# Fitting an antibody to a CRM domain

The target is a protein containing a CRM domain, a small fold known for binding RNA.

Target sequence: MLSREKKSLRQIAHHLDSVILVGDQGVTSGVELETERALKDHELIKVKISISDREARDLAAHALAATCHAEIVQRIGRVFVFYRENPKANPKLSNVKRFA

Starting antibody Fv: VH: DVQLQESGPSLVKPSQTLSLTCSVTGDSISNNYWSWIRKFPGNRLEYMGYVRSSGYTYYNPSLKSRISITRDTSKNQYYLDLNSVTTEDTATYYCANGIGEYWGQGTLVTVSA VL: DIVLTQSPATLSVTPGNSVSLSCRASQSVGFNLHWYQQKSHESPRLLIKAMILRVSGIPSRFSGSGSGTDFTLSINSVETEDFGMYFCQQDTPKSNTFGGGTKLEIK

Predicted structure:
Amino acid sequence: MLSREKKSLRQIAHHLDSVILVGDQGVTSGVELETERALKDHELIKVKISISDREARDLAAHALAATCHAEIVQRIGRVFVFYRENPKANPKLSNVKRFA
Amino acid sequence: DVQLQESGPSLVKPSQTLSLTCSVTGDSISNNYWSWIRKFPGNRLEYMGYVRSSGYTYYNPSLKSRISITRDTSKNQYYLDLNSVTTEDTATYYCANGIGEYWGQGTLVTVSA
Amino acid sequence: DIVLTQSPATLSVTPGNSVSLSCRASQSVGFNLHWYQQKSHESPRLLIKAMILRVSGIPSRFSGSGSGTDFTLSINSVETEDFGMYFCQQDTPKSNTFGGGTKLEIK
């Protein structure tokens, strides 16, 4: 992804609330399913990872993104911004389309 | 429990279209994405492509002119069409969900005159 | 395209010993590296996804690690049911390829 495209996505993400929470149990199948659904609907989402260890938190974020074929476009503390394009996303649900 | 089952012909003639069906039970194909993979004689695996719940498809570039992966959500099935087959397409064909947490049992397709 | 090179091609081991299987990517695949086992006459079985995530039901003696181009599947204290073929696979956005496999056999 180009740096210019990431900057546009980060500007949109600033206005978003976290919709996925990853707790101390890490990347569970439930978290994966919720993340997949959120990406399908919204394309751009915030994922909050409450794992206390920083290295473990980064590993969980990257592993979750890989399983969902998403890109991490920003990290702010414990919050990670995931992006996956869905050309057929509902414009009323897509954070990219409704805030563009 | 999620189960996948391949069905279709075991023998296809060169230049014809290979058409396979994957029937899925225990999960909806409207969730996740659904893959076709094949295993050649000699234990070489090739990823053929997938279809996402959105309808988006990925195809292996080496197959892109010949492959189509489609789905029918009302039947909970997805399909492989591979056009213009040759003997080099002889393989065991598998359907699988997502990264491959569940696989079908595989179906051997032989391409022979 | 992205080539995955698995080594060794064959690994002979006495049950109870530990082993490491290598997968090297021709360019970085990040965390998009997965490990499968395939026994004779069976379908592939996913062991590790996203480099480090052990799939539900997979014994804890299996673990994955790596660095974007160099990946390892470790099997601590190999058991007799572990013999078979092992494959790595990568699924970056524009590429999806398998390695050539490592055969794990009884010594």

The site spans two helices, one bearing charged E32, E36 and K40, the other a less polar face of L59, H62, A63, A66 and T67. Loops add V27, H69 and R84.

Antibody residues are marked VH or VL, and unmarked residues are the target's. Numbering runs sequentially along each chain. All structures and binding changes here are computed, with nothing measured in the lab.

## 1. What does VH S53G/VL I52K do?

VH S53 grazes K40, while VL I52 rests on L59 and A63. Predicted binding is far weaker, and the starting design remains the parent. No reliable pose emerges, but lysine's charge may suit that nonpolar patch poorly.

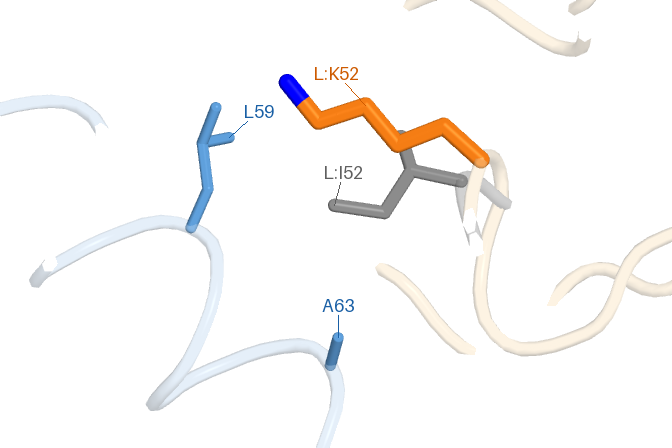
VL I52K overlaid on the parent's pose near L59 and A63, with the old side chain gray, the new one orange and target residues blue. In every panel, a dashed line is a polar contact in that particular model; a bond that most other predictions lack is treated as absent in the text.

## 2. How does VH R52L/VL D91Q fare?

VH R52 forms a salt bridge with E36 and lies against R84. Both it and VL D91 hydrogen-bond to H69. The design comes out far behind in the prediction, without a dependable pose. Changing both partners of H69 may undo the polar contacts around it.

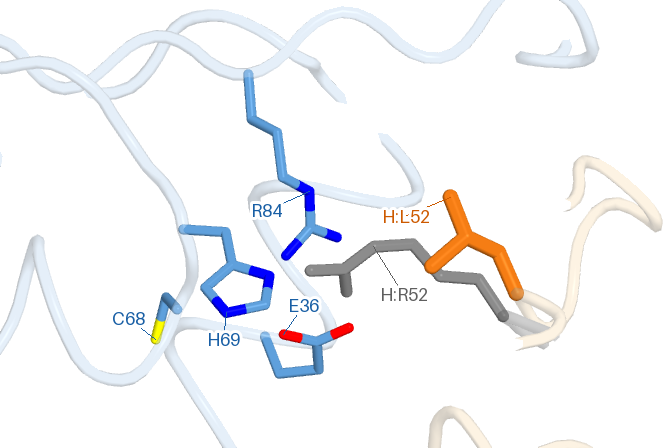
VH R52L overlaid on the parent's pose near E36, H69 and R84.

## 3. What about VH R52S/VL L53Y?

VH R52 reaches E36 and H69, and VL L53 sits against V27 and A63. The pair badly underperforms in silico and cannot be placed with confidence. Serine probably lacks arginine's reach, while tyrosine may crowd the leucine's spot.

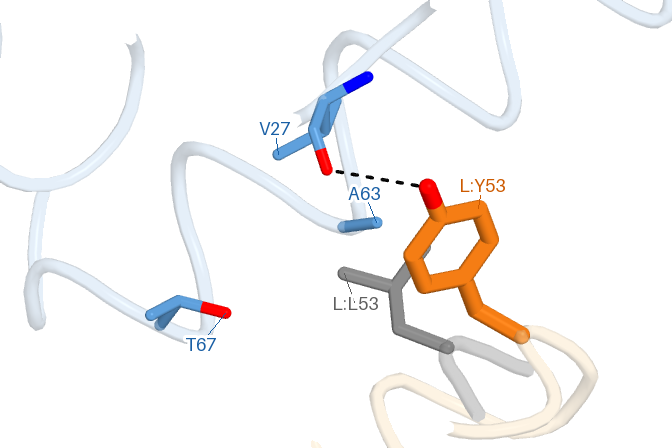
VL L53Y beside V27, A63 and T67.

## 4. What follows from VL L53A/D91G?

These swaps trim the side chains that meet V27 and A63 (VL L53) and H69 (VL D91). They are expected to hurt greatly. The pose is uncertain, though lost nonpolar packing and a lost hydrogen bond are both plausible causes.

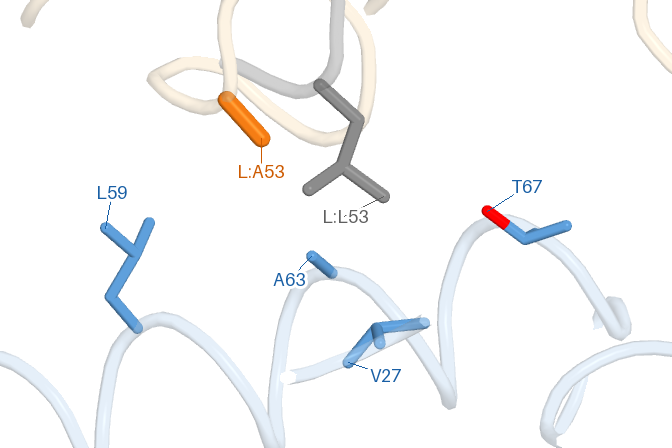
VL L53A with V27, L59, A63 and T67.

## 5. Where does VH R52I/S54G land?

VH R52 bonds to E36 and H69, whereas VH S54 only brushes N86 and K88. The design lands far behind in the prediction, its placement unresolved. Isoleucine's side chain cannot hydrogen-bond, and glycine may loosen this loop, CDR-H2.

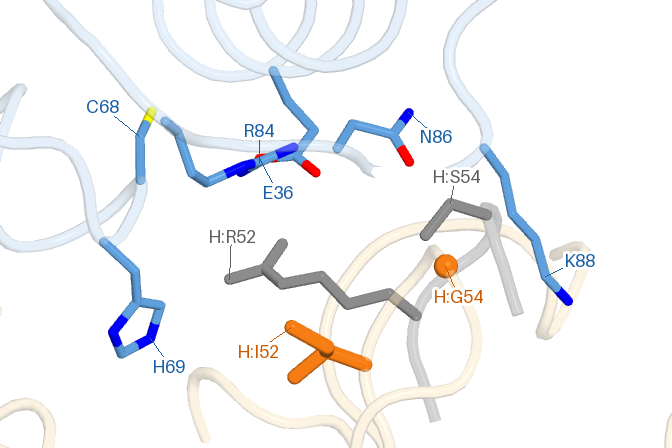
VH R52I/S54G among E36, H69, R84, N86 and K88.

## 6. How does VH I99V/VL L53F compare?

VH I99 leans on T67, and VL L53 on V27 and A63. Predicted binding is much weaker, with no trustworthy pose. Every design replacing VL L53 has lost, hinting that leucine's shape matters, though each carried another swap.

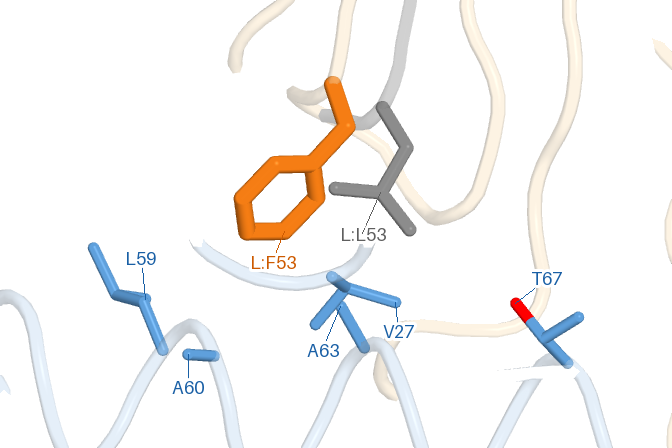
VL L53F near V27, L59, A63 and T67.

## 7. What happens with VH R52Y/VL I52F?

Aromatic rings replace the arginine at E36 and H69 and the isoleucine at L59 and A63. This design underperforms heavily in silico. Without a credible pose the cause is unclear, but the repeated losses cast suspicion on removing VH R52.

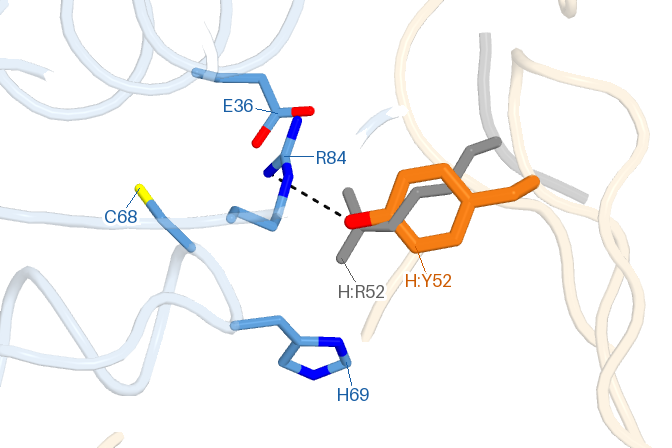
VH R52Y with E36, C68, H69 and R84.

## 8. What does VL I52Y/T92L change?

VL I52 contacts L59 and A63, while VL T92 has no consistent target contact. The design comes out ahead in the prediction and becomes the parent.

VL Y52 keeps the packing and adds hydrogen bonds to the backbone of L59 and A60. Elsewhere, VH R52 bonds to the C68 backbone, and VL F31 leaves A63. Tyrosine, a ring with a polar tip, is the likelier contributor because VL L92 still makes no steady contact, but neither swap was tried alone.

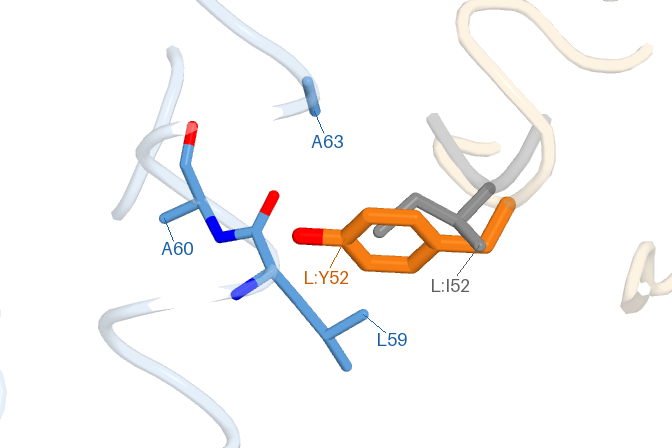
VL I52Y beside L59, A60 and A63.

## 9. What comes of VH Y33R/VL N32A?

In this parent, VH Y33 lies against H69, and VL N32 touches A66 and hydrogen-bonds to its backbone. Predicted binding is stronger, so both swaps carry forward.

VH R33 hydrogen-bonds to H69, and VL P93 now meets that histidine too. VL A32 only skims A66, and the bond from VH R52 to C68 disappears. Closer engagement of H69 may outweigh those losses.

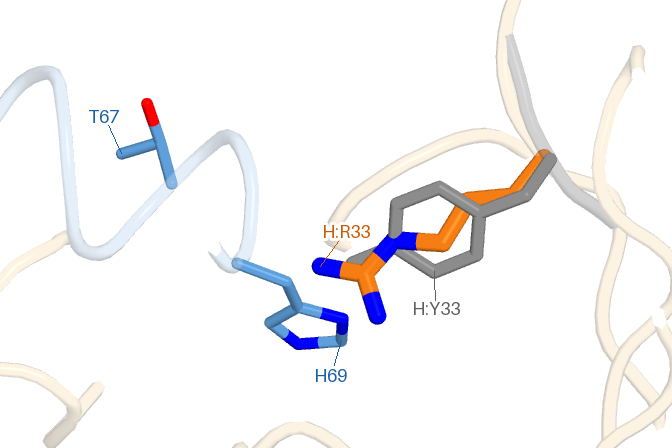
VH Y33R with T67 and H69.

## 10. How does VH W34Y/I99V do?

VH W34 makes no lasting target contact, and VH I99 rests on T67. The design outperforms its parent in silico and replaces it.

VH V99 still meets T67, and VH Y34 stays off the target. Nearby, VH S53 hydrogen-bonds to E36, the VH S30 backbone bonds to K40, and VH R33 settles against H69, while VH R52 loses its salt bridge. A subtle shift of the VH loops could explain this. Valine's acceptance here also points to VL L53F as the trouble in design 6.

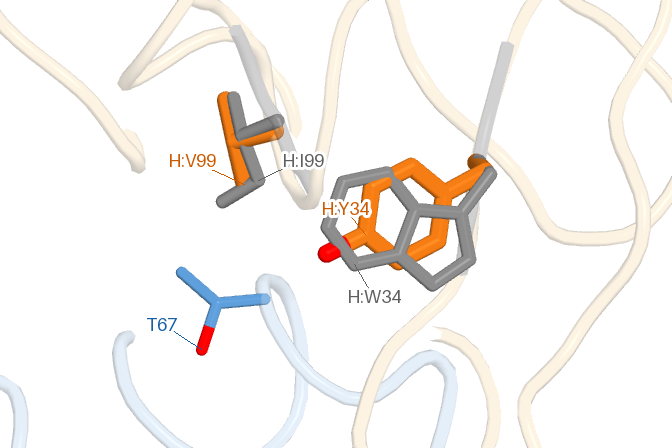
VH W34Y/I99V shown with T67.

## 11. What is the effect of VH S53L/VL D91W?

VH S53 now bonds to E36, and VL D91 holds H69 through backbone and side chain. The swaps are expected to hurt severely, and no clear pose forms. Bulky, greasy replacements probably fit these polar spots poorly.

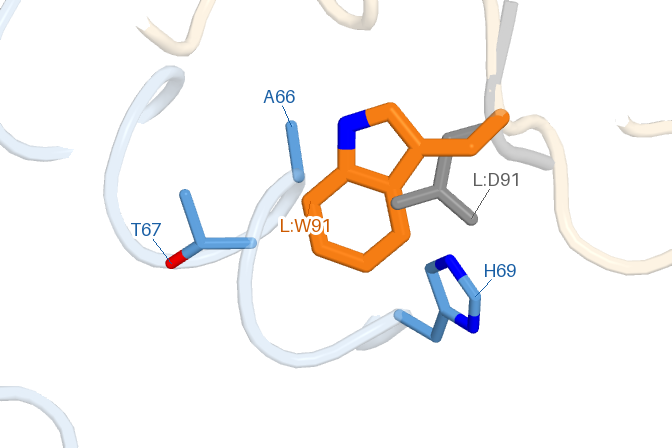
VL D91W near A66, T67 and H69.

## 12. What about VH R52L/VL F31L?

VH R52 bonds to H69 and touches R84, while VL F31 covers L59 and H62. The pair falls far behind in the prediction.

VL L31 keeps those contacts and adds A63, but VH L52 has no steady hold on the target, and VL Y52 loses its bond to L59. Removing the arginine seems the main cost, even with no salt bridge at stake.

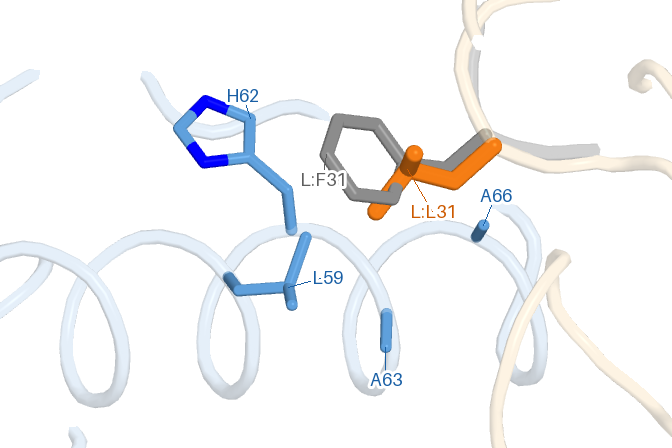
VL F31L with L59, H62, A63 and A66.

## 13. Where does VH V99T/VL L92K end up?

VH V99 sits on T67, and VL L92 just reaches H69. Predicted binding is essentially unchanged, so the parent stays.

VH T99 and VL K92 touch those same residues only lightly. The salt bridge from VH R52 to E36 returns, perhaps offsetting the loss of the VH S30 bond to K40 and of VH R33's packing against H69.

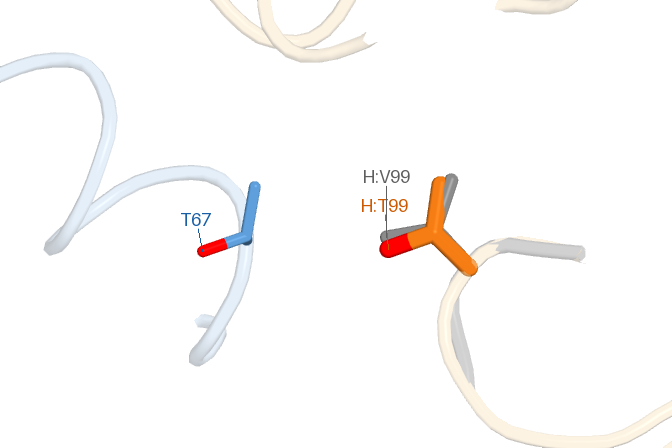
VH V99T beside T67.

## 14. What does VL F31N/A32D do?

VL F31 lies across L59 and H62, and VL A32 grazes A66. The design underperforms by a wide margin in silico, with no settled pose. This largely nonpolar helix face probably offers little to repay stripping water from an amide and a carboxylate.

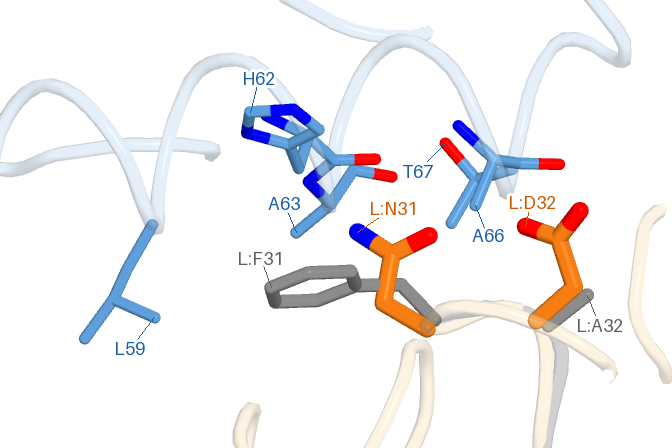
VL F31N/A32D overlaid on the parent's pose near L59, H62 and A66.

## 15. How does VH S53Y/VL P93L fare?

VH S53 hydrogen-bonds to E36, and VL P93 nestles against H69. Predicted binding is far weaker and the pose unreliable. Tyrosine may be too large for the serine's place, and losing proline may reshape CDR-L3.

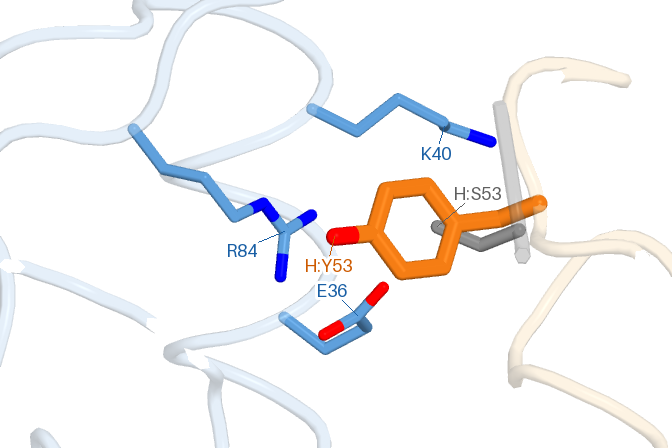
VH S53Y overlaid on the parent's pose near E36, K40 and R84.

## 16. What happens with VH R33P/VL A32V?

VH R33 bonds to and lies against H69, while VL A32 brushes A66. The result comes out far behind in the prediction and lacks a convincing pose. Proline cannot supply the hydrogen bond and may distort the backbone, though valine could also contribute.

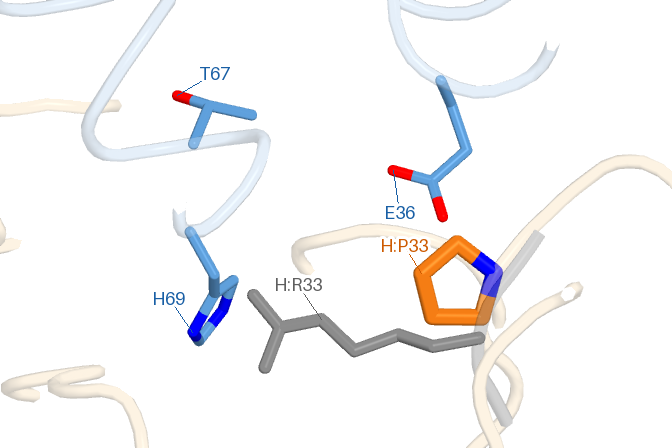
VH R33P with E36, T67 and H69.

## 17. How does VL F31Y/A32M compare?

VL F31 contacts L59 and H62, and VL A32 scarcely reaches A66. The design underperforms in silico and is set aside.

VL M32 presses against A66, but VL Y31 keeps only H62. VH R52 regains its salt bridge as VH S30 loses K40. The larger side chains may nudge the loop away from L59.

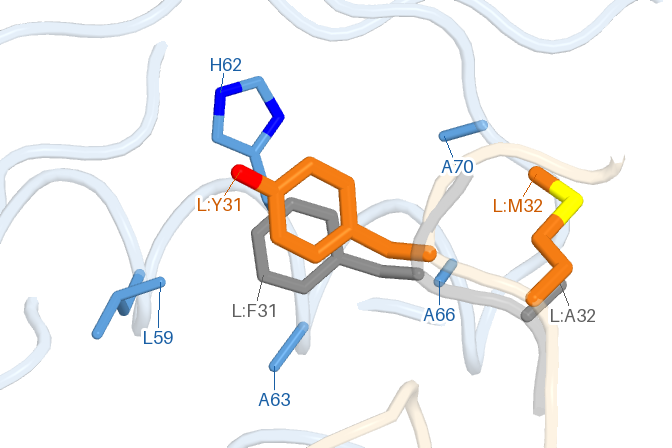
VL F31Y/A32M among L59, H62, A63 and A66.

## What does this target want?

The best is design 10, with predicted binding far stronger than the start's. It carries VH Y33R/W34Y/I99V and VL N32A/I52Y/T92L.

Final sequence: VH: DVQLQESGPSLVKPSQTLSLTCSVTGDSISNNRYSWIRKFPGNRLEYMGYVRSSGYTYYNPSLKSRISITRDTSKNQYYLDLNSVTTEDTATYYCANGVGEYWGQGTLVTVSA VL: DIVLTQSPATLSVTPGNSVSLSCRASQSVGFALHWYQQKSHESPRLLIKAMYLRVSGIPSRFSGSGSGTDFTLSINSVETEDFGMYFCQQDLPKSNTFGGGTKLEIK

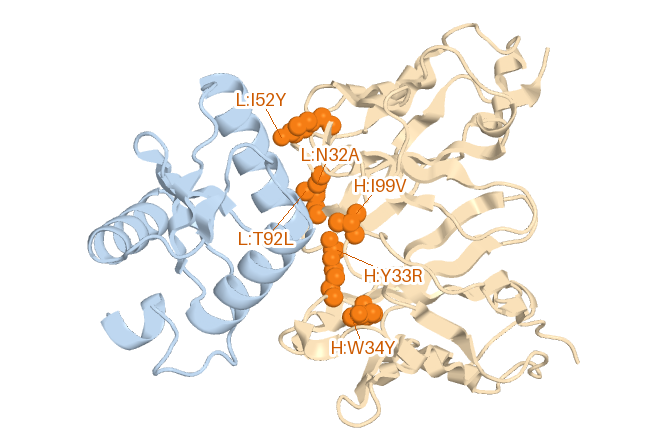
The final complex, with the target pale blue, the antibody pale orange and side chains that differ from the start as orange spheres.

The predictions favor surrounding H69 with hydrogen bonds from VH R33, VH R52 and VL D91, backed by packing from VH Y50 and VL P93. Along the nonpolar face, they favor phenylalanine at VL 31, leucine at VL 53, a modest side chain such as valine at VH 99, and a tyrosine at VL 52 that both packs and bonds to the helix backbone. Alanine suffices at VL 32. On the charged helix, small, polar VH S53 meets E36, and VL K49 pairs with E32.

Because the swaps came in pairs, lessons about single positions remain inferences. Still, the predictions consistently disfavor replacing VH R52, VL L53 or VL D91, adding bulk at VH 53, and putting charge against the patch formed by L59, A63 and A66.